# Editing a nanobody against a DUF6957 protein

The target is a DUF6957 domain-containing protein from Pseudomonadaceae.

Target sequence: MDIREAINELLHGVGVPMLGRDMTDDEAIRHVKSLSLLKPFCAVRKWIWIDLEMPDAVRTKIISDGLQPVMIYAHSVVFDSAGRFNPGDWVRSTPLAKLSDGYLFETQNTIYVLIGQGIRKSAQLSTVIHVF

Starting nanobody, numbered sequentially along the chain: EVQLVESGGGLVKPGGSLRLSCAASGFTVMFNAMAWFRQAPGKEREFVSKIKFGGEIEYADSVKGRFTISRDNAKNSLYLQMNSLRAEDTAVYYCARIDLGGPGPDIIWGQGTLVTVSS

A model of the two together, with the target as the first chain:
Amino acid sequence: MDIREAINELLHGVGVPMLGRDMTDDEAIRHVKSLSLLKPFCAVRKWIWIDLEMPDAVRTKIISDGLQPVMIYAHSVVFDSAGRFNPGDWVRSTPLAKLSDGYLFETQNTIYVLIGQGIRKSAQLSTVIHVF
Amino acid sequence: EVQLVESGGGLVKPGGSLRLSCAASGFTVMFNAMAWFRQAPGKEREFVSKIKFGGEIEYADSVKGRFTISRDNAKNSLYLQMNSLRAEDTAVYYCARIDLGGPGPDIIWGQGTLVTVSS
Repeated sequence: MDIREAINELLHGVGVPMLGRDMTDDEAIRHVKSLSLLKPFCAVRKWIWIDLEMPDAVRTKIISDGLQPVMIYAHSVVFDSAGRFNPGDWVRSTPLAKLSDGYLFETQNTIYVLIGQGIRKSAQLSTVIHVF
Repeated sequence: EVQLVESGGGLVKPGGSLRLSCAASGFTVMFNAMAWFRQAPGKEREFVSKIKFGGEIEYADSVKGRFTISRDNAKNSLYLQMNSLRAEDTAVYYCARIDLGGPGPDIIWGQGTLVTVSS
């Protein structure tokens, strides 16, 4: 299988609707700024919740590190508290550490605030790691 | 807290070898793009090698065939094997986490380790 075809299917293919938090961009920015932060917050729209498929050994390592075999990709940043990304930029997370309140997707590096409706799908870890 | 700690630098004669190590804490090396950079006195910091999230490897032309980047996911560590060392390889070597999860750089640097190649 062509890796480019797999990436296109991941980013632009169909998935199951999944709900984040319904808020305006201004509300999301204020919400993020009000949170007590040990790490950066990044509010995003048009996100994809990716259940990762991988060899058992890799899965075991993820779980032993306190992580879950899930990542997100978002087509649109609303606001990044650390100034790393501009509004409208895309982002890809590392694996999920903790989901809070159904929309605070926390990784080791960033807390992603999932705004509005996204989609949920499965993909091979080998495909996801080639997304730039 | 995210930290990168380099070690293994030192003085070595031309043609010799060194192995640099970078111990990472606060994040999982396997799921990040990791790199080595170097900075010679009076010069800009320059790219040496990187290993991407998926294991894909790149080298600067000046080190191809002589340097080998690797990682040990169990020890959460990054390595640089340097062979056939030359005087122009003298520099402070930095371990870096390159976040490739979006446009633009998001680099976390280690403290650096000095490599001196001299007769």

All structures and binding outcomes here are computed predictions, not measurements.

## CDR2 position 53 and CDR3 position 102

The first variant is F53A. In the starting binder, F53 rests against target M71, R92, L125 and I129. The variant ranks worse, and no reliable pose emerges. Alanine may leave too little nonpolar surface for this largely hydrophobic patch, at least with the surrounding binder residues as they stand.

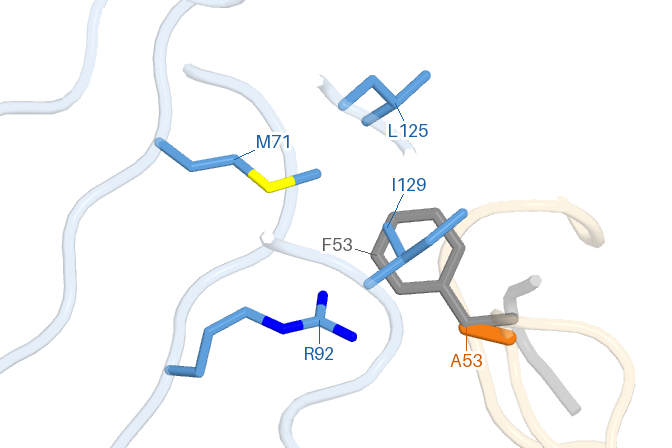
F53A beside target M71, R92, L125 and I129, with the old side chain gray, the new one orange and target residues blue. Each close-up shows one of several predicted models, with close polar atoms joined by dashes; the text goes by what most predictions agree on, which may be fewer bonds.

G102L edits a CDR3 glycine that only grazes target F85, W90 and V91. It is predicted to bind more weakly than the start. Its placement is uncertain, but leucine may lack room, or the loop may need a backbone shape that glycine adopts more easily.

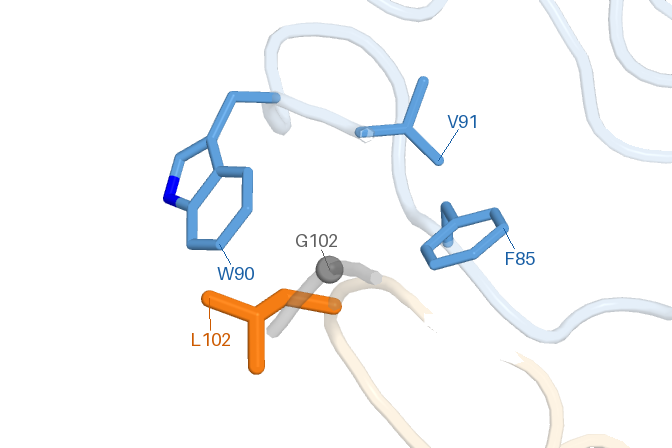
G102L beside target F85, W90 and V91.

F53V returns to the ring that lies on target M71, R92, L125 and I129. This variant ranks about level with the start, which remains the running best. Valine keeps only the I129 contact, while binder F31 picks up target M71 and L125, plausibly making up for the missing ring.

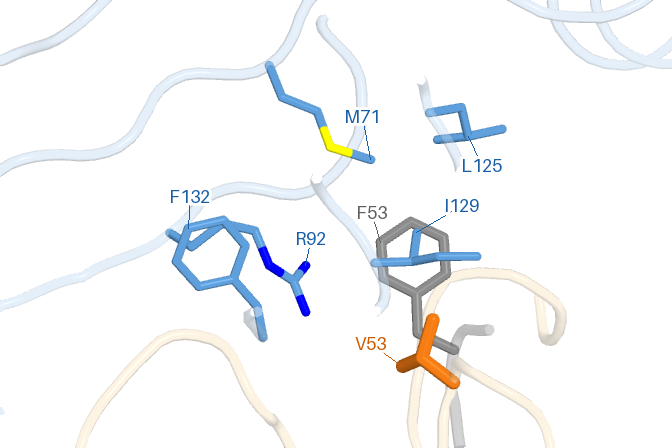
F53V beside target M71, R92, L125 and I129.

## CDR1 and the CDR3 proline

F31M replaces the CDR1 ring that sits against target I62 and P95. The modelled interaction gets weaker, with no dependable pose. Methionine is also hydrophobic, so the site seems to favor the shape and rigidity of phenylalanine.

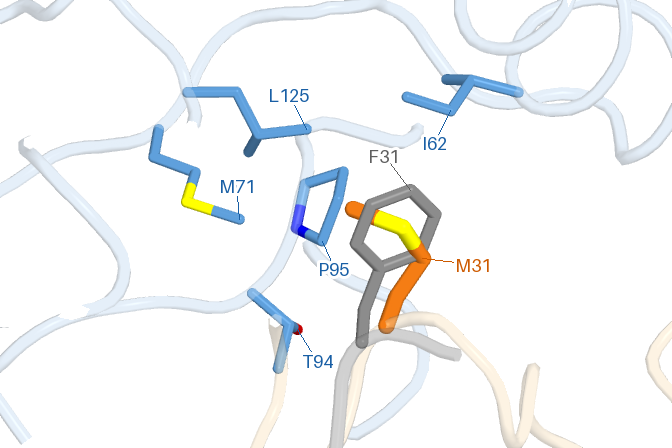
F31M among target I62, M71, T94, P95 and L125.

G26L+F27I changes two peripheral residues: both brush target Q108, and F27 also skims N109. The ranking hardly moves, and neither edit is kept. Both new residues remain in faint contact with Q108, and binder R97 loses its hydrogen bond to target N109. Aliphatic side chains apparently find little to grip on this polar edge.

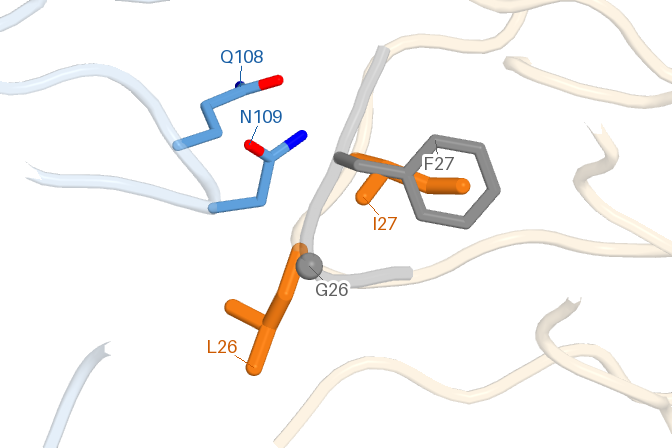
G26L+F27I near target Q108 and N109.

P103R removes the CDR3 proline nestled against target D89 and W90. It comes out behind the start in the prediction and cannot be placed with confidence. Although arginine could in principle pair with D89, proline's compact ring and restrained backbone probably matter more here.

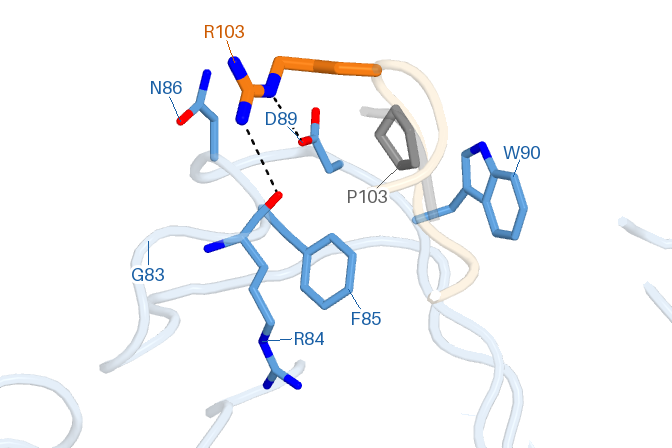
P103R near target R84, F85, D89 and W90.

## Around target N109 and I129

N32Y enlarges a CDR1 residue that scarcely reaches target T94 and N109. The variant is predicted to bind more tightly and becomes the running best. Tyrosine packs against both residues, suggesting that it fills space asparagine leaves open. Target N109 also switches its hydrogen bond from binder R97 to binder D99.

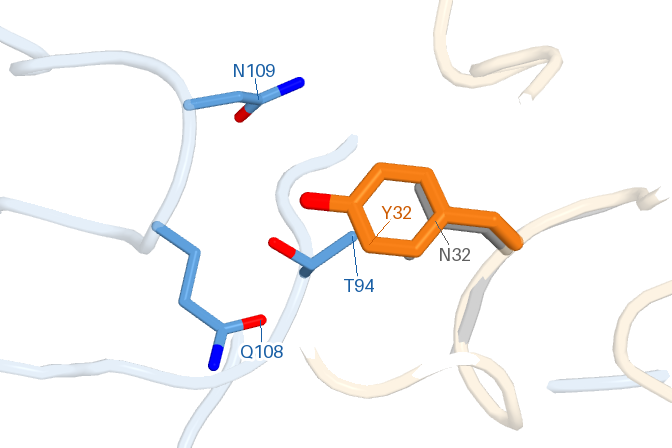
N32Y beside target T94, Q108 and N109.

On that background comes F53V+R97Y. Binder F53 now leans on target M71 and I129, while R97 in CDR3 only brushes N109. The pair ranks far worse and yields no trustworthy pose. Since F53V was neutral earlier, suspicion falls on R97Y, which might disturb CDR3, but neither edit is tested alone alongside Y32.

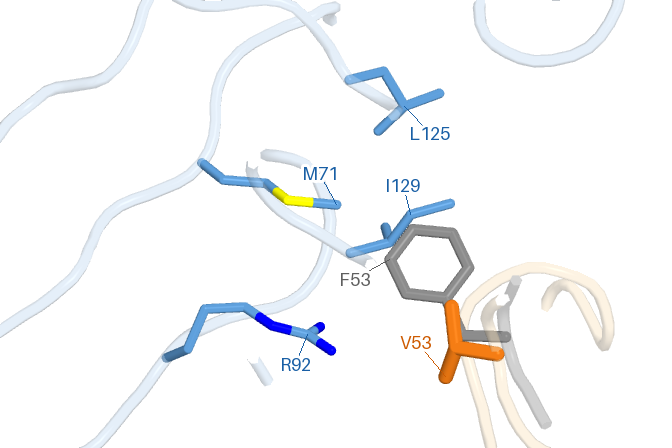
F53V beside target M71, R92, L125 and I129.

G54S adds a small polar side chain where CDR2 lightly touches target I129. It is inferior by the score, so the N32Y design stands. Serine still only grazes I129. Elsewhere, binder F27 gains packing with target Q108 and Y32 a hydrogen bond to T94, while binder F31 loses target L67 and P103 loses W90. Those losses may outweigh the gains, though the contacts at position 54 itself explain little.

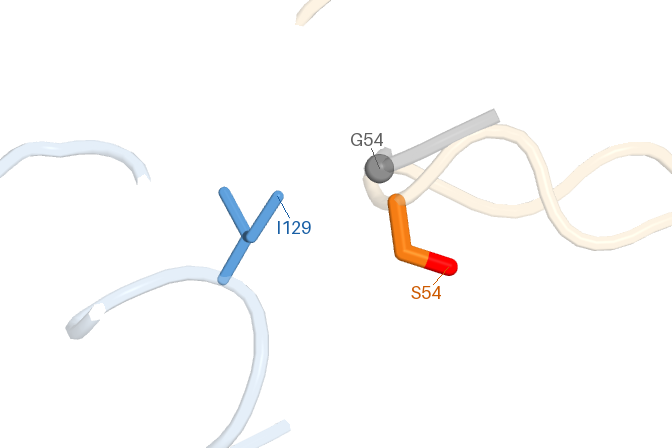
G54S beside target I129.

## CDR3 along target D89 to R92, with its partner loops

G54T+G104R edits the same glycine near target I129, together with a CDR3 glycine that has no lasting target contact. The modelled interaction gets stronger, and both edits join N32Y in the running best. Binder R104 forms a salt bridge with target D89, while T54 just reaches target H130. Binder F31 loses its packing with target L67 and T94, and D99 its hydrogen bond to N109. The charge pair is a plausible source of the gain, but the edits are not tested separately.

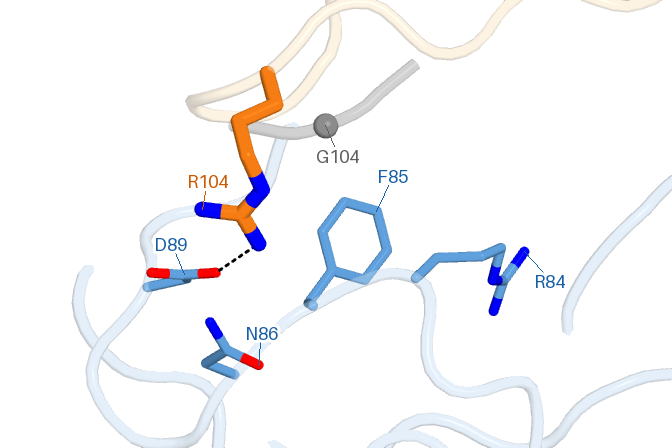
G104R near target R84, F85, N86 and D89.

G101Y puts a ring on the CDR3 glycine whose backbone hydrogen-bonds to the backbone of target R92. It falls far behind the running best in the prediction. No convincing pose remains, so crowding of that close backbone pairing is only a likely explanation.

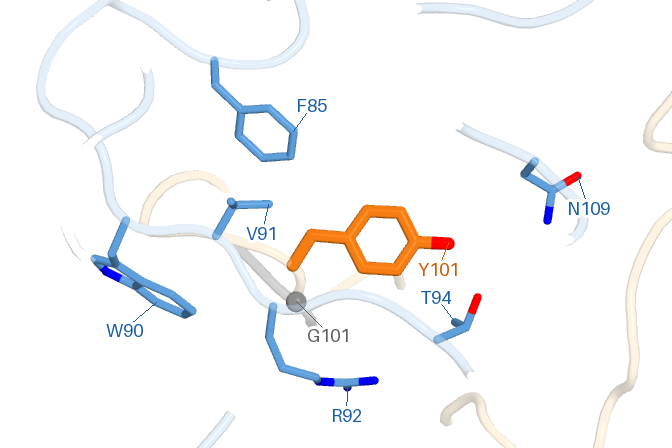
G101Y among target F85, W90, R92, T94 and N109.

T28S+G101F alters that glycine opposite target R92 again. It also trims CDR1's T28, which hydrogen-bonds to target D65 and Q108 and holds Q108 through its backbone as well. The variant ranks worse and is set aside. Binder F101 keeps the backbone bond and lies against target F85, R92 and T94, and binder M30 gains target K61, but S28 retains only glancing contact with D65 and Q108. A ring can therefore fit at 101, perhaps with strain. The cost could come from that, from the lost bonds at 28, or from both.

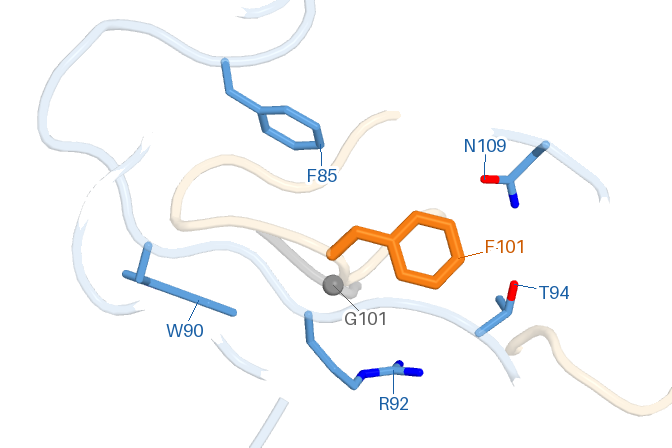
G101F among target F85, W90, R92, T94 and N109.

## Contacts with target T94, W90 and I129

Y32R swaps the tyrosine that now lies against target T94 and hydrogen-bonds to N109. Predicted binding is about the same, and the running best keeps tyrosine. Arginine reproduces both contacts, which suggests that reach and a polar tip matter more than an aromatic ring. Elsewhere, the backbone of binder G26 bonds to target N109, M30 meets target K61, and F31 trades target M71 for L67.

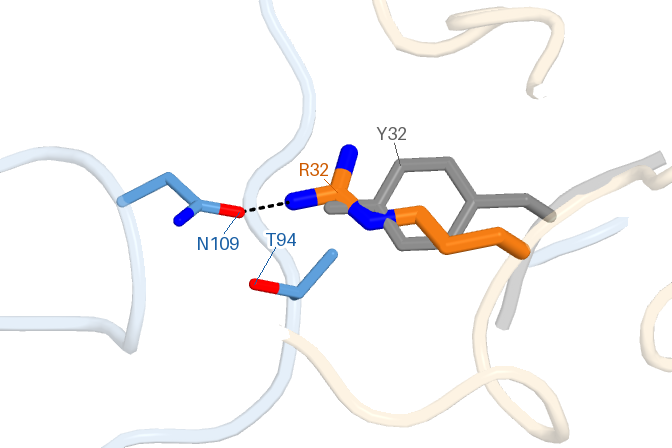
Y32R beside target T94 and N109.

P103L exchanges the proline on target D89 and W90 for a larger nonpolar residue. This variant is predicted to bind far more weakly, and its pose is unresolved. With both arginine and leucine ranking lower, the position probably depends on proline's particular geometry.

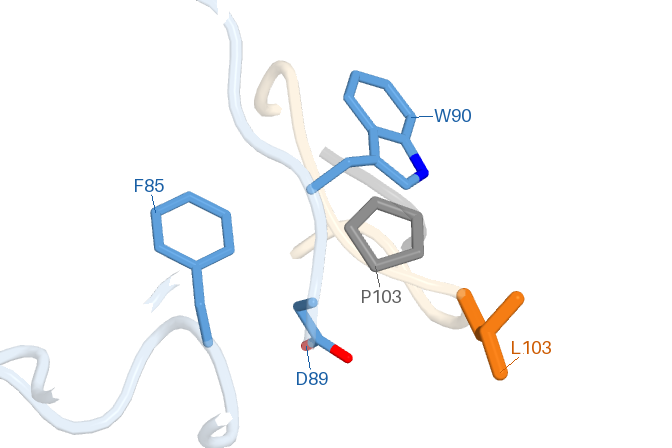
P103L beside target F85, D89 and W90.

F53A is now made in the design carrying N32Y+G54T+G104R, where the ring contacts target L125 and I129. It comes out ahead in the prediction and is kept. Alanine still sits against I129, and binder T54 now settles onto target I129 and H130. Removing the ring may let threonine move in. The starting glycine at 54 offers no such side chain, which could explain why the same edit ranks worse there, although the backgrounds also differ at 32 and 104.

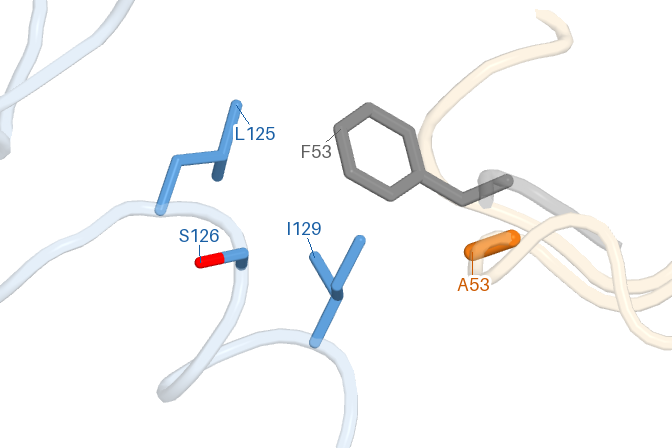
F53A beside target L125, S126 and I129.

## The whole interface

The best design overall carries N32Y+F53A+G54T+G104R. It ranks far better than the start, and its interface is predicted with moderate confidence.

Final sequence: EVQLVESGGGLVKPGGSLRLSCAASGFTVMFYAMAWFRQAPGKEREFVSKIKATGEIEYADSVKGRFTISRDNAKNSLYLQMNSLRAEDTAVYYCARIDLGGPRPDIIWGQGTLVTVSS

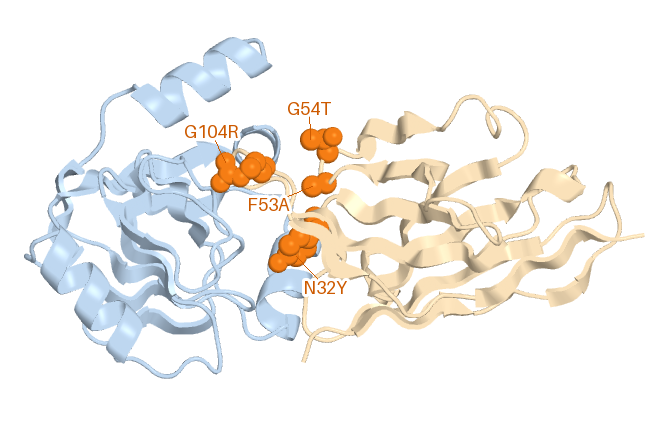
The final complex, with the target pale blue, the binder pale orange and side chains that differ from the start as orange spheres.

In CDR1, the predictions favor keeping phenylalanine at 31, against target I62, M71, T94, P95 and L125. Position 32 suits a long side chain with a polar end, tyrosine or arginine, that covers target T94 and bonds to N109. Binder T28 bonds to target Q108 and M30 rests on target V58, though neither is tested alone.

In CDR2, they favor alanine at 53 when threonine at 54 can share target I129 and reach H130. With glycine at 54 in the starting design, the larger phenylalanine or valine fares better at 53, so these neighbors are best judged together.

In CDR3, they favor glycine at 101 for backbone pairing with target R92, another glycine at 102, and proline at 103 against target D89 and W90. Arginine at 104, introduced together with T54, pairs with D89 and bonds to the backbone of target R84. The edits to avoid are added bulk at binder positions 101 and 102, replacement of P103, F31M, G54S and the combination F53V+R97Y.